# Shaping a minibinder against a bacterial MarR-type protein

Our target was a bacterial protein with a MarR-type helix-turn-helix domain: MELTCKWITLANRYYYMYLAKALAPYGINTSQYLFIAVLCREPGITQDKLPERIGINKSNVTRVLAQLEEAGFIRRESNPQDKRTTTVHPTQRAYEAYPHIMKVVAEWDAATTSMFSEEEKQTLQAQLRRLAQSAREYRGQGEARTGGEVEEG

We began with this 77-residue minibinder: MIDENLSNEEILKRLKEEAREIVENSKDKEEAEKKLSKLSIVLLKNKRFRKFLKEQEKNGDGFDAYAYMYKALKKLK

The site was mostly helical. The target offered a nonpolar patch at C40, Y95, Y98, P99 and M102, bordered by charged residues such as R41, K103 and E107. The binder met it with helices 2, 3 and 4.

Every structure here was generated by a model, and every effect on binding was computed from those structures, not measured. Each round made substitutions in the best binder so far, which we'll call the reference.

## 1. E33L and E57N

We start with two glutamates. E33, on helix 2, formed a salt bridge with target K103, and E57, on helix 3, formed one with target R41. With E33L and E57N, the modelled interaction got much weaker. The binder could no longer be placed reliably, plausibly because neither neutral replacement could pair with a positive charge.

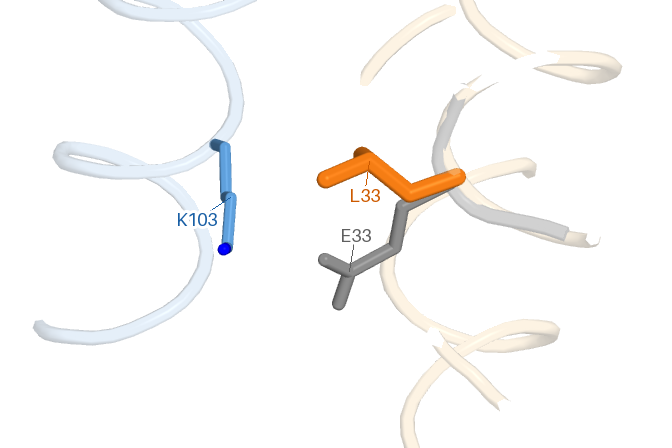
E33L beside target K103, overlaid on the earlier pose, with the old side chain gray, the new one orange and target residues blue. Throughout, dashed lines are the polar contacts of just the one model drawn; the description keeps to bonds found in a majority of the models.

## 2. K45R, L53M, G60S and D64M

K45 hydrogen-bonded to target Q92 and lay against Y95, while L53 rested on target R41. Loop residues G60 and D64 only grazed the target. Together, the four substitutions were predicted to be very harmful. No dependable binding arrangement emerged, leaving no contacts to identify the cause.

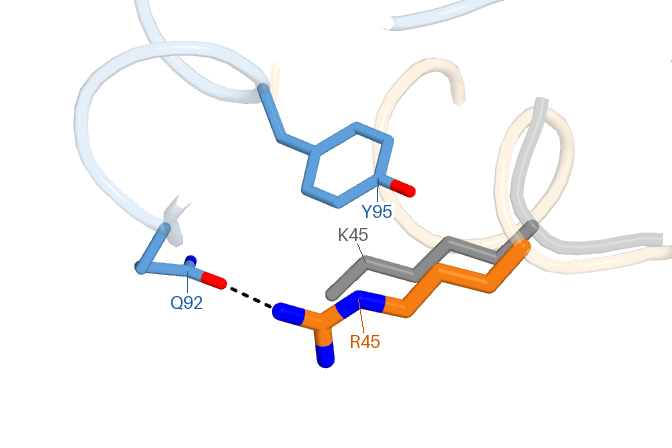
K45R with target Q92 and Y95.

## 3. L53K and K54A

On helix 3, L53 leaned on target R41 and K54 brushed target E42. This pair of substitutions was computed to be unfavorable. The new lysine put a positive charge near R41, suggesting repulsion. Binder I41 also lost target Y95, and a new salt bridge from binder K71 to target E118 evidently did not compensate.

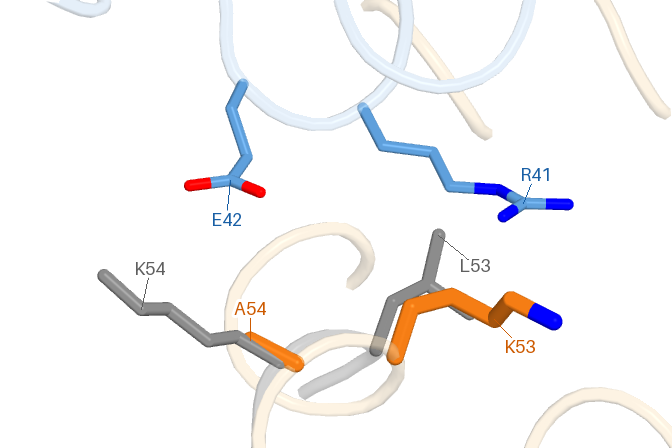
L53K and K54A with target R41 and E42.

## 4. L44A and F63G

L44, on helix 2, nestled against target C40, Y95 and Y98, while loop residue F63 skimmed target R41. Trimming both made the modelled interaction far weaker, and the binder's position became uncertain. Alanine may have left the nonpolar patch underfilled, though glycine could also have loosened the loop.

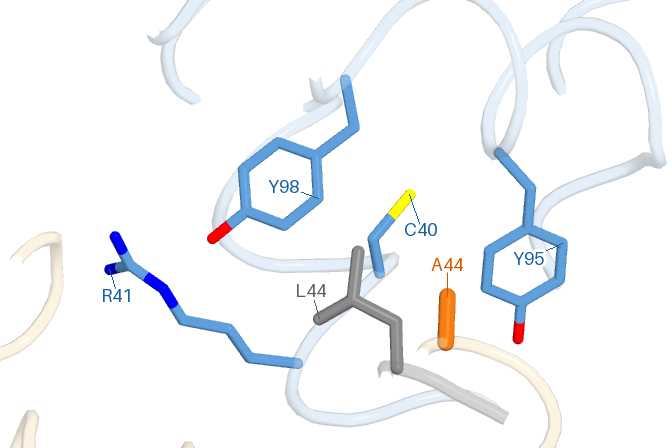
L44A with target C40, R41, Y95 and Y98.

## 5. K34E, S37N, Y66F and K71N

S37 sat on target P99, and Y66, on helix 4, lay across target P99, M102 and K103. K34 and K71 had no lasting partners. The combination was predicted to be helpful and became the reference.

N37 stayed on P99, and F66 settled against target Y98 and M102. Binder Y70 also reached M102, N71 grazed target A106 and A110, and E34 made no regular contact. Losing the hydroxyl may have let ring 66 fit the nonpolar surface better, but we cannot separate the four effects.

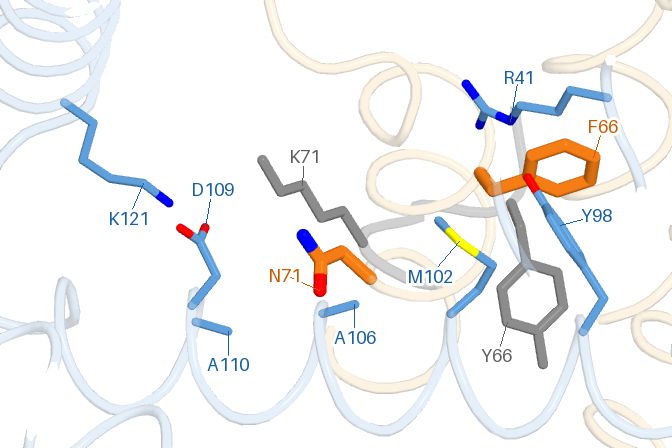
Y66F and K71N with target residues including Y98, M102, A106 and A110.

## 6. L53A, E57V, K58I and N71R

L53 touched target R41, and E57 now paired with target R53, close to E42. K58 had no consistent partner, and N71 skimmed target A106 and A110. These substitutions were computed to be strongly unfavorable. A53 still reached R41, but V57 gave up the salt bridge. R71 approached target K121, and binder K54 approached target R53, so poorer charge matching was a likely contributor.

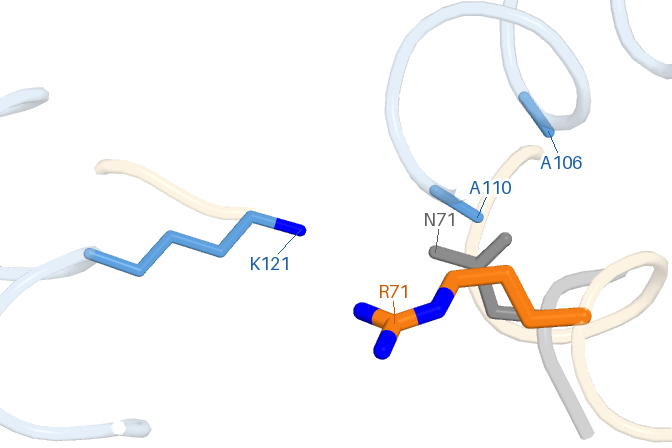
N71R with target A106, A110 and K121.

## 7. N37W, E57Q, A67Y and Y70L

N37 rested on target P99, and E57 bridged to target R53. On helix 4, A67 lightly met target M102 and A106, while Y70 covered M102 and K103. The modelled interaction weakened sharply, with no trustworthy placement. The added bulk, the lost charge or the missing ring at 70 could each have mattered.

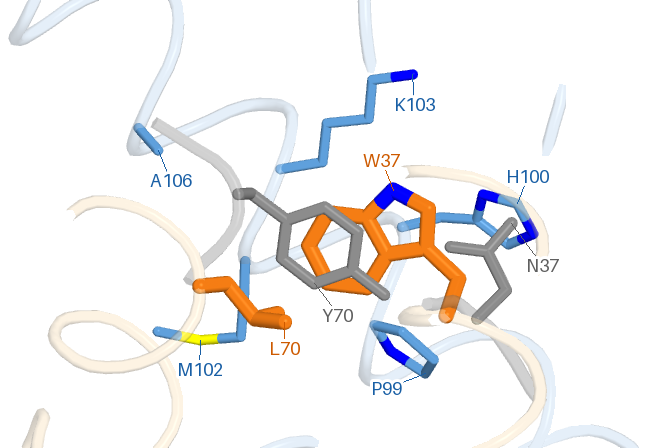
N37W and Y70L with target P99, H100, M102, K103 and A106.

## 8. E33D, F63H, D64W and F66R

E33 paired with target K103, and F66 lay on target Y98 and M102. F63 and D64 had no regular partners. The prediction for this set was severe harm, and the complex was left ill-defined. Arginine seemed a poor match for the nonpolar patch, and aspartate might have been too short for K103, though neither was tested alone.

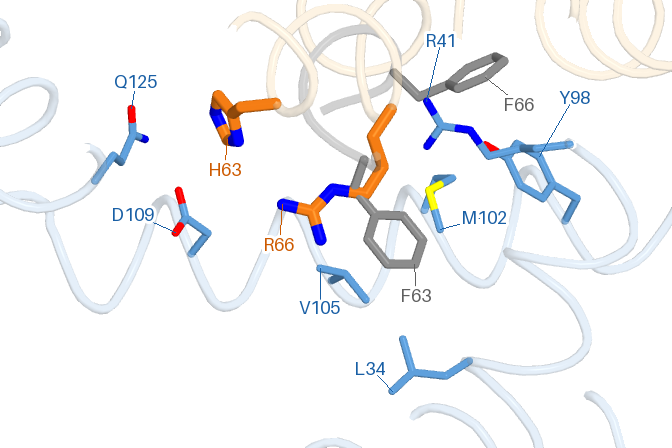
F66R and F63H with target residues including R41, Y98, M102 and D109.

## 9. N37K and F66Y

N37 touched target P99, and F66 contacted target Y98 and M102. With lysine at 37 and the hydroxyl restored at 66, the modelled interaction got weaker. K37 added contact with target H100, but Y66 lost Y98. Binder Y70 left M102 and hydrogen-bonded to target E107. This fitted the idea that the patch preferred phenylalanine, although the lysine might also have contributed.

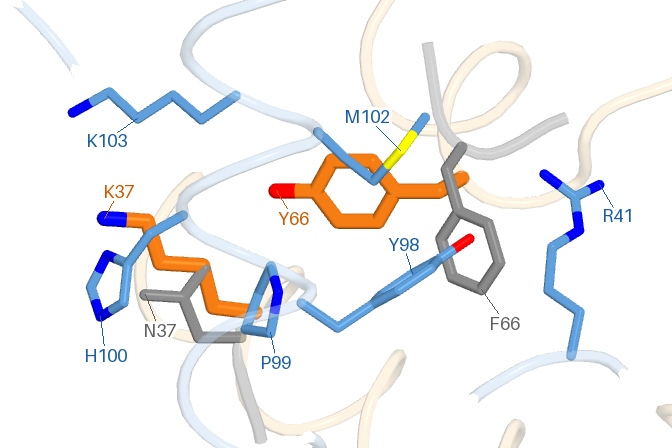
F66Y and N37K with target residues including Y98, P99, H100 and M102.

## 10. L44V and F63D

L44 sat among target C40, R41, Y95 and Y98, while F63 made no sustained contact. The pair was computed to be favorable, and we carried both forward. Valine kept the same partners, and D63 found none. Perhaps valine filled the space more comfortably than leucine while covering more than alanine, but the contacts did not reveal which substitution helped.

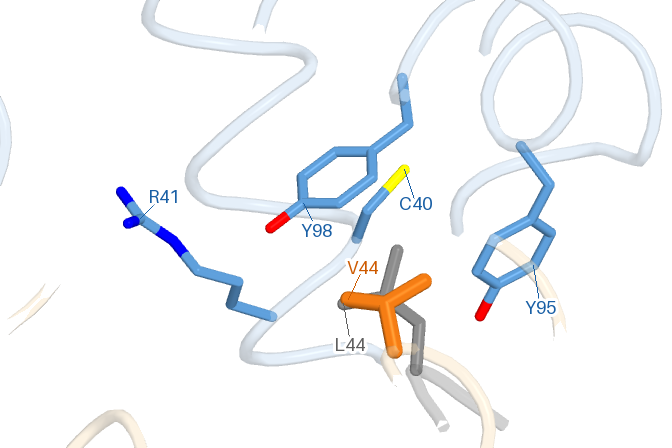
L44V with target C40, R41, Y95 and Y98.

## 11. E33I, N37K, V44L and F66I

All four sat at the interface: E33 on target K103, N37 on P99, V44 by C40, R41, Y95 and Y98, and F66 on Y98 and M102. Replacing them was predicted to be highly harmful. No credible docking remained. Leucine at 44 had been tolerated earlier, so suspicion fell more on the other substitutions, including the lost charge and ring.

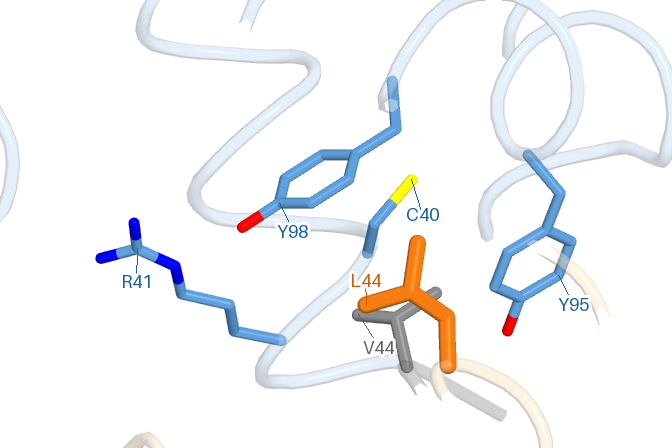
V44L with target C40, R41, Y95 and Y98.

## 12. E33Q, I41V, D63G and A67L

E33 bridged to target K103, and binder I41 lay on target Y95 and P99. D63 had no steady partner, and A67 just reached target A106. Here the modelled interaction became weaker. V41 kept its partners, L67 pressed against A106, and G63 stayed uninvolved. Q33 still touched K103 but without the salt bridge, the most visible candidate for the decline.

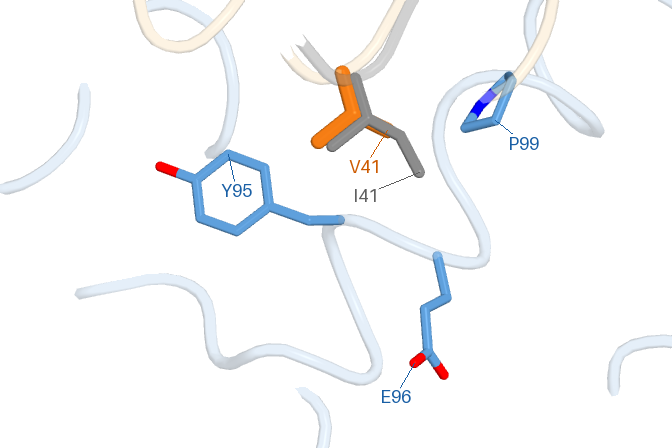
I41V with target Y95, E96 and P99.

## 13. N37I, K45L, G60W and N71Y

N37 touched target P99, and K45 engaged target Q92 and Y95. G60 grazed target R129, as N71 did A106 and A110. The computed effect was very unfavorable. The binder shifted, with W60 against target R136 and I37 reaching target H100 and K103. L45 lost the hydrogen bond, and binder I41 and V44 each lost part of their footing. New contacts at the edge apparently came at the center's expense.

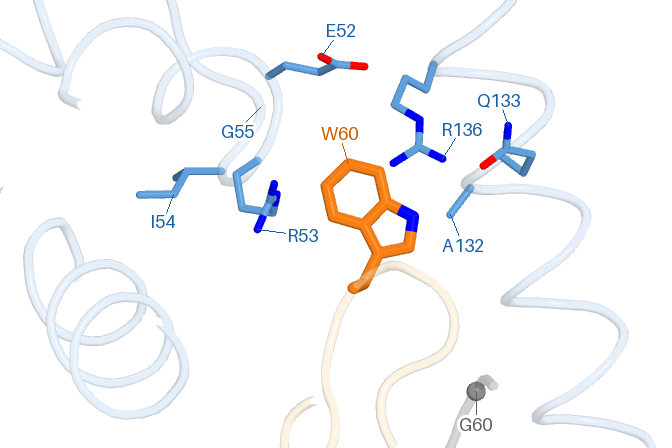
G60W with target residues including R53, Q133 and R136, the old binder overlaid on the new pose.

## 14. L12K and L15T

Both leucines belonged to helix 1, and neither had a lasting target contact. Making them polar was predicted to be helpful, and this variant became the reference. K12 and T15 also stayed off the target, so the contacts did not explain the gain. An indirect effect on the binder's fold was possible.

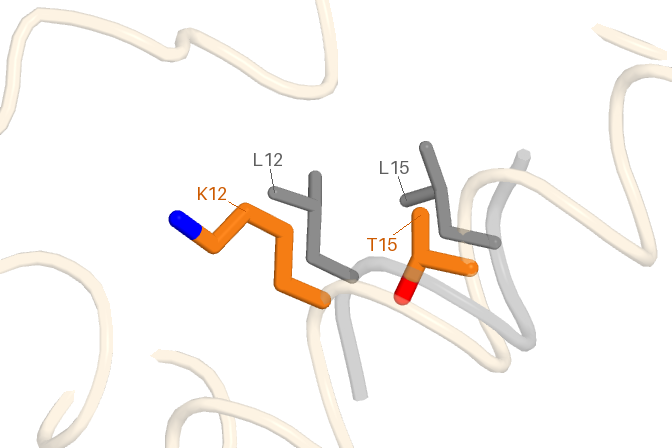
L12K and L15T, with no target residue near enough to draw.

## 15. L39F and N59K

L39, on helix 2, had no regular partner, and N59, ending helix 3, brushed target R129. The substitutions were predicted to be harmless but brought no clear gain, so the reference stayed. Binder D63 formed a salt bridge with target R41, and the G62 backbone hydrogen-bonded to it. Meanwhile, binder S40 left target P99 and E57 neared target E42, so gains and losses may have cancelled.

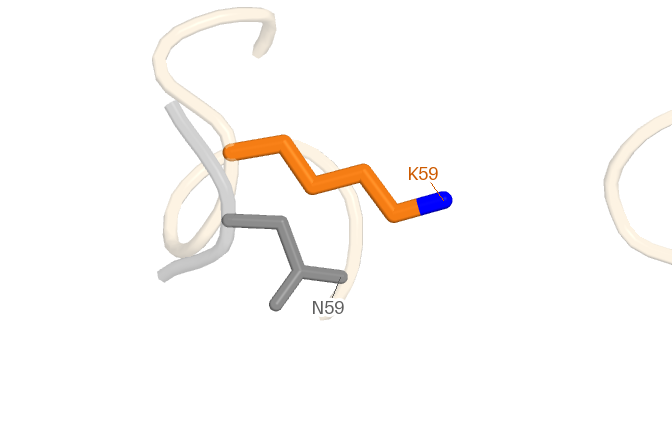
N59K, with no target residue near enough to draw.

## 16. L53D and K74L

L53 rested on target R41, while K74, on helix 4, skimmed target E107, A110 and A111. The modelled interaction got considerably weaker. Yet D53 formed a salt bridge with R41, and L74 lay against target A106 and E107. Binder S40 lost target P99, and the K58 backbone lost its hydrogen bond to target R129. Position 53 may have needed leucine's shape more than a complementary charge, though K74L clouded that inference.

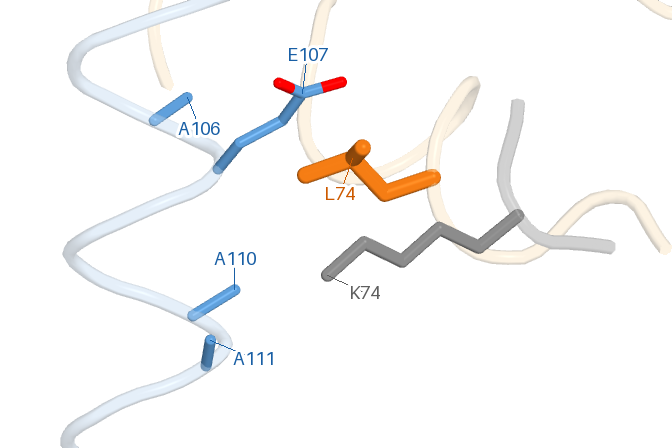
K74L with target A106, E107, A110 and A111.

## 17. E33R, N37K, K45M and E57T

E33 and E57 formed salt bridges with target K103 and R53, respectively. N37 touched target P99, and K45 hydrogen-bonded to target Q92. This set was computed to be deeply unfavorable, and the binder found no convincing position. Removing those polar pairings while adding positive charge near K103 offered a plausible reason.

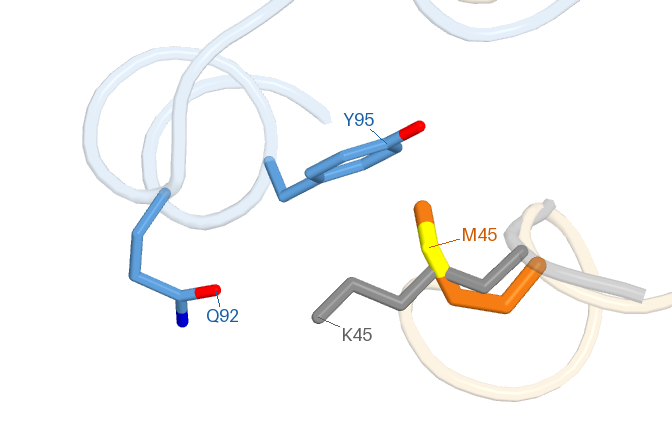
K45M with target Q92 and Y95, overlaid on the earlier pose.

## 18. E33I and L73M

E33 lay against target K103 and paired with its charge, while L73, on helix 4, only grazed it. The predicted harm was large. M73 now leaned on K103, but I33 scarcely reached it, and binder S40 and K58 lost target P99 and R129, respectively. Nonpolar contact seemed a poor replacement for the salt bridge.

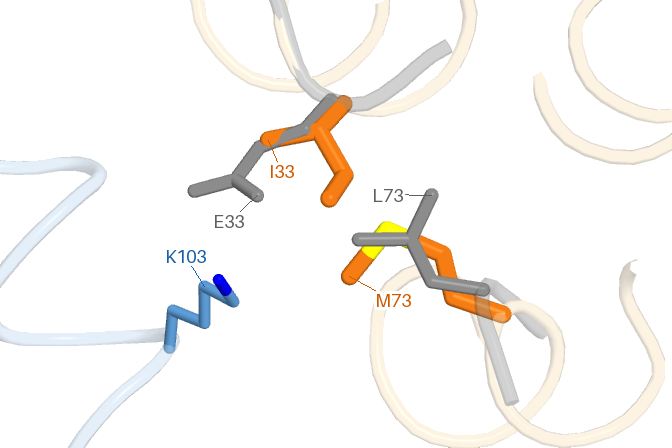
E33I and L73M with target K103.

## What this target wants

The best design came from round 14, and its modelled interaction was far stronger than the starting one: MIDENLSNEEIKKRTKEEAREIVENSKDKEEAEEKLNKLSIVLVKNKRFRKFLKEQEKNGDGDDAFAYMYNALKKLK

It carried K34E, S37N, Y66F, K71N, L44V, F63D, L12K and L15T, and its interface was predicted with confidence.

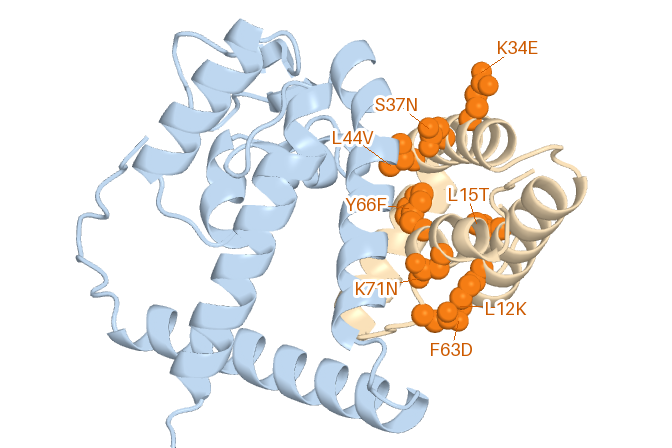
The final complex, with the target pale blue, the binder pale orange and side chains changed from the start as orange spheres.

The predictions favored a closely fitted nonpolar center. Binder I41 and V44 covered the patch around target Y95, with N37 and S40 against P99. Aromatic F66 and Y70 shared target M102 and reached Y98 and K103, respectively. Leucine suited binder position 53, against target R41.

Around that center, the predictions favored glutamate at 33 for target K103, glutamate at 57 for target R53, and lysine at 45 for target Q92 and Y95. Every variant that replaced one of these, or L53, fared worse, although none changed that residue alone.

The predictions argued against losing those polar pairings, placing positive charge near the target's lysines and arginines, or cutting position 44 down to alanine. They also discouraged adding bulk at the rim when it cost contacts in the center.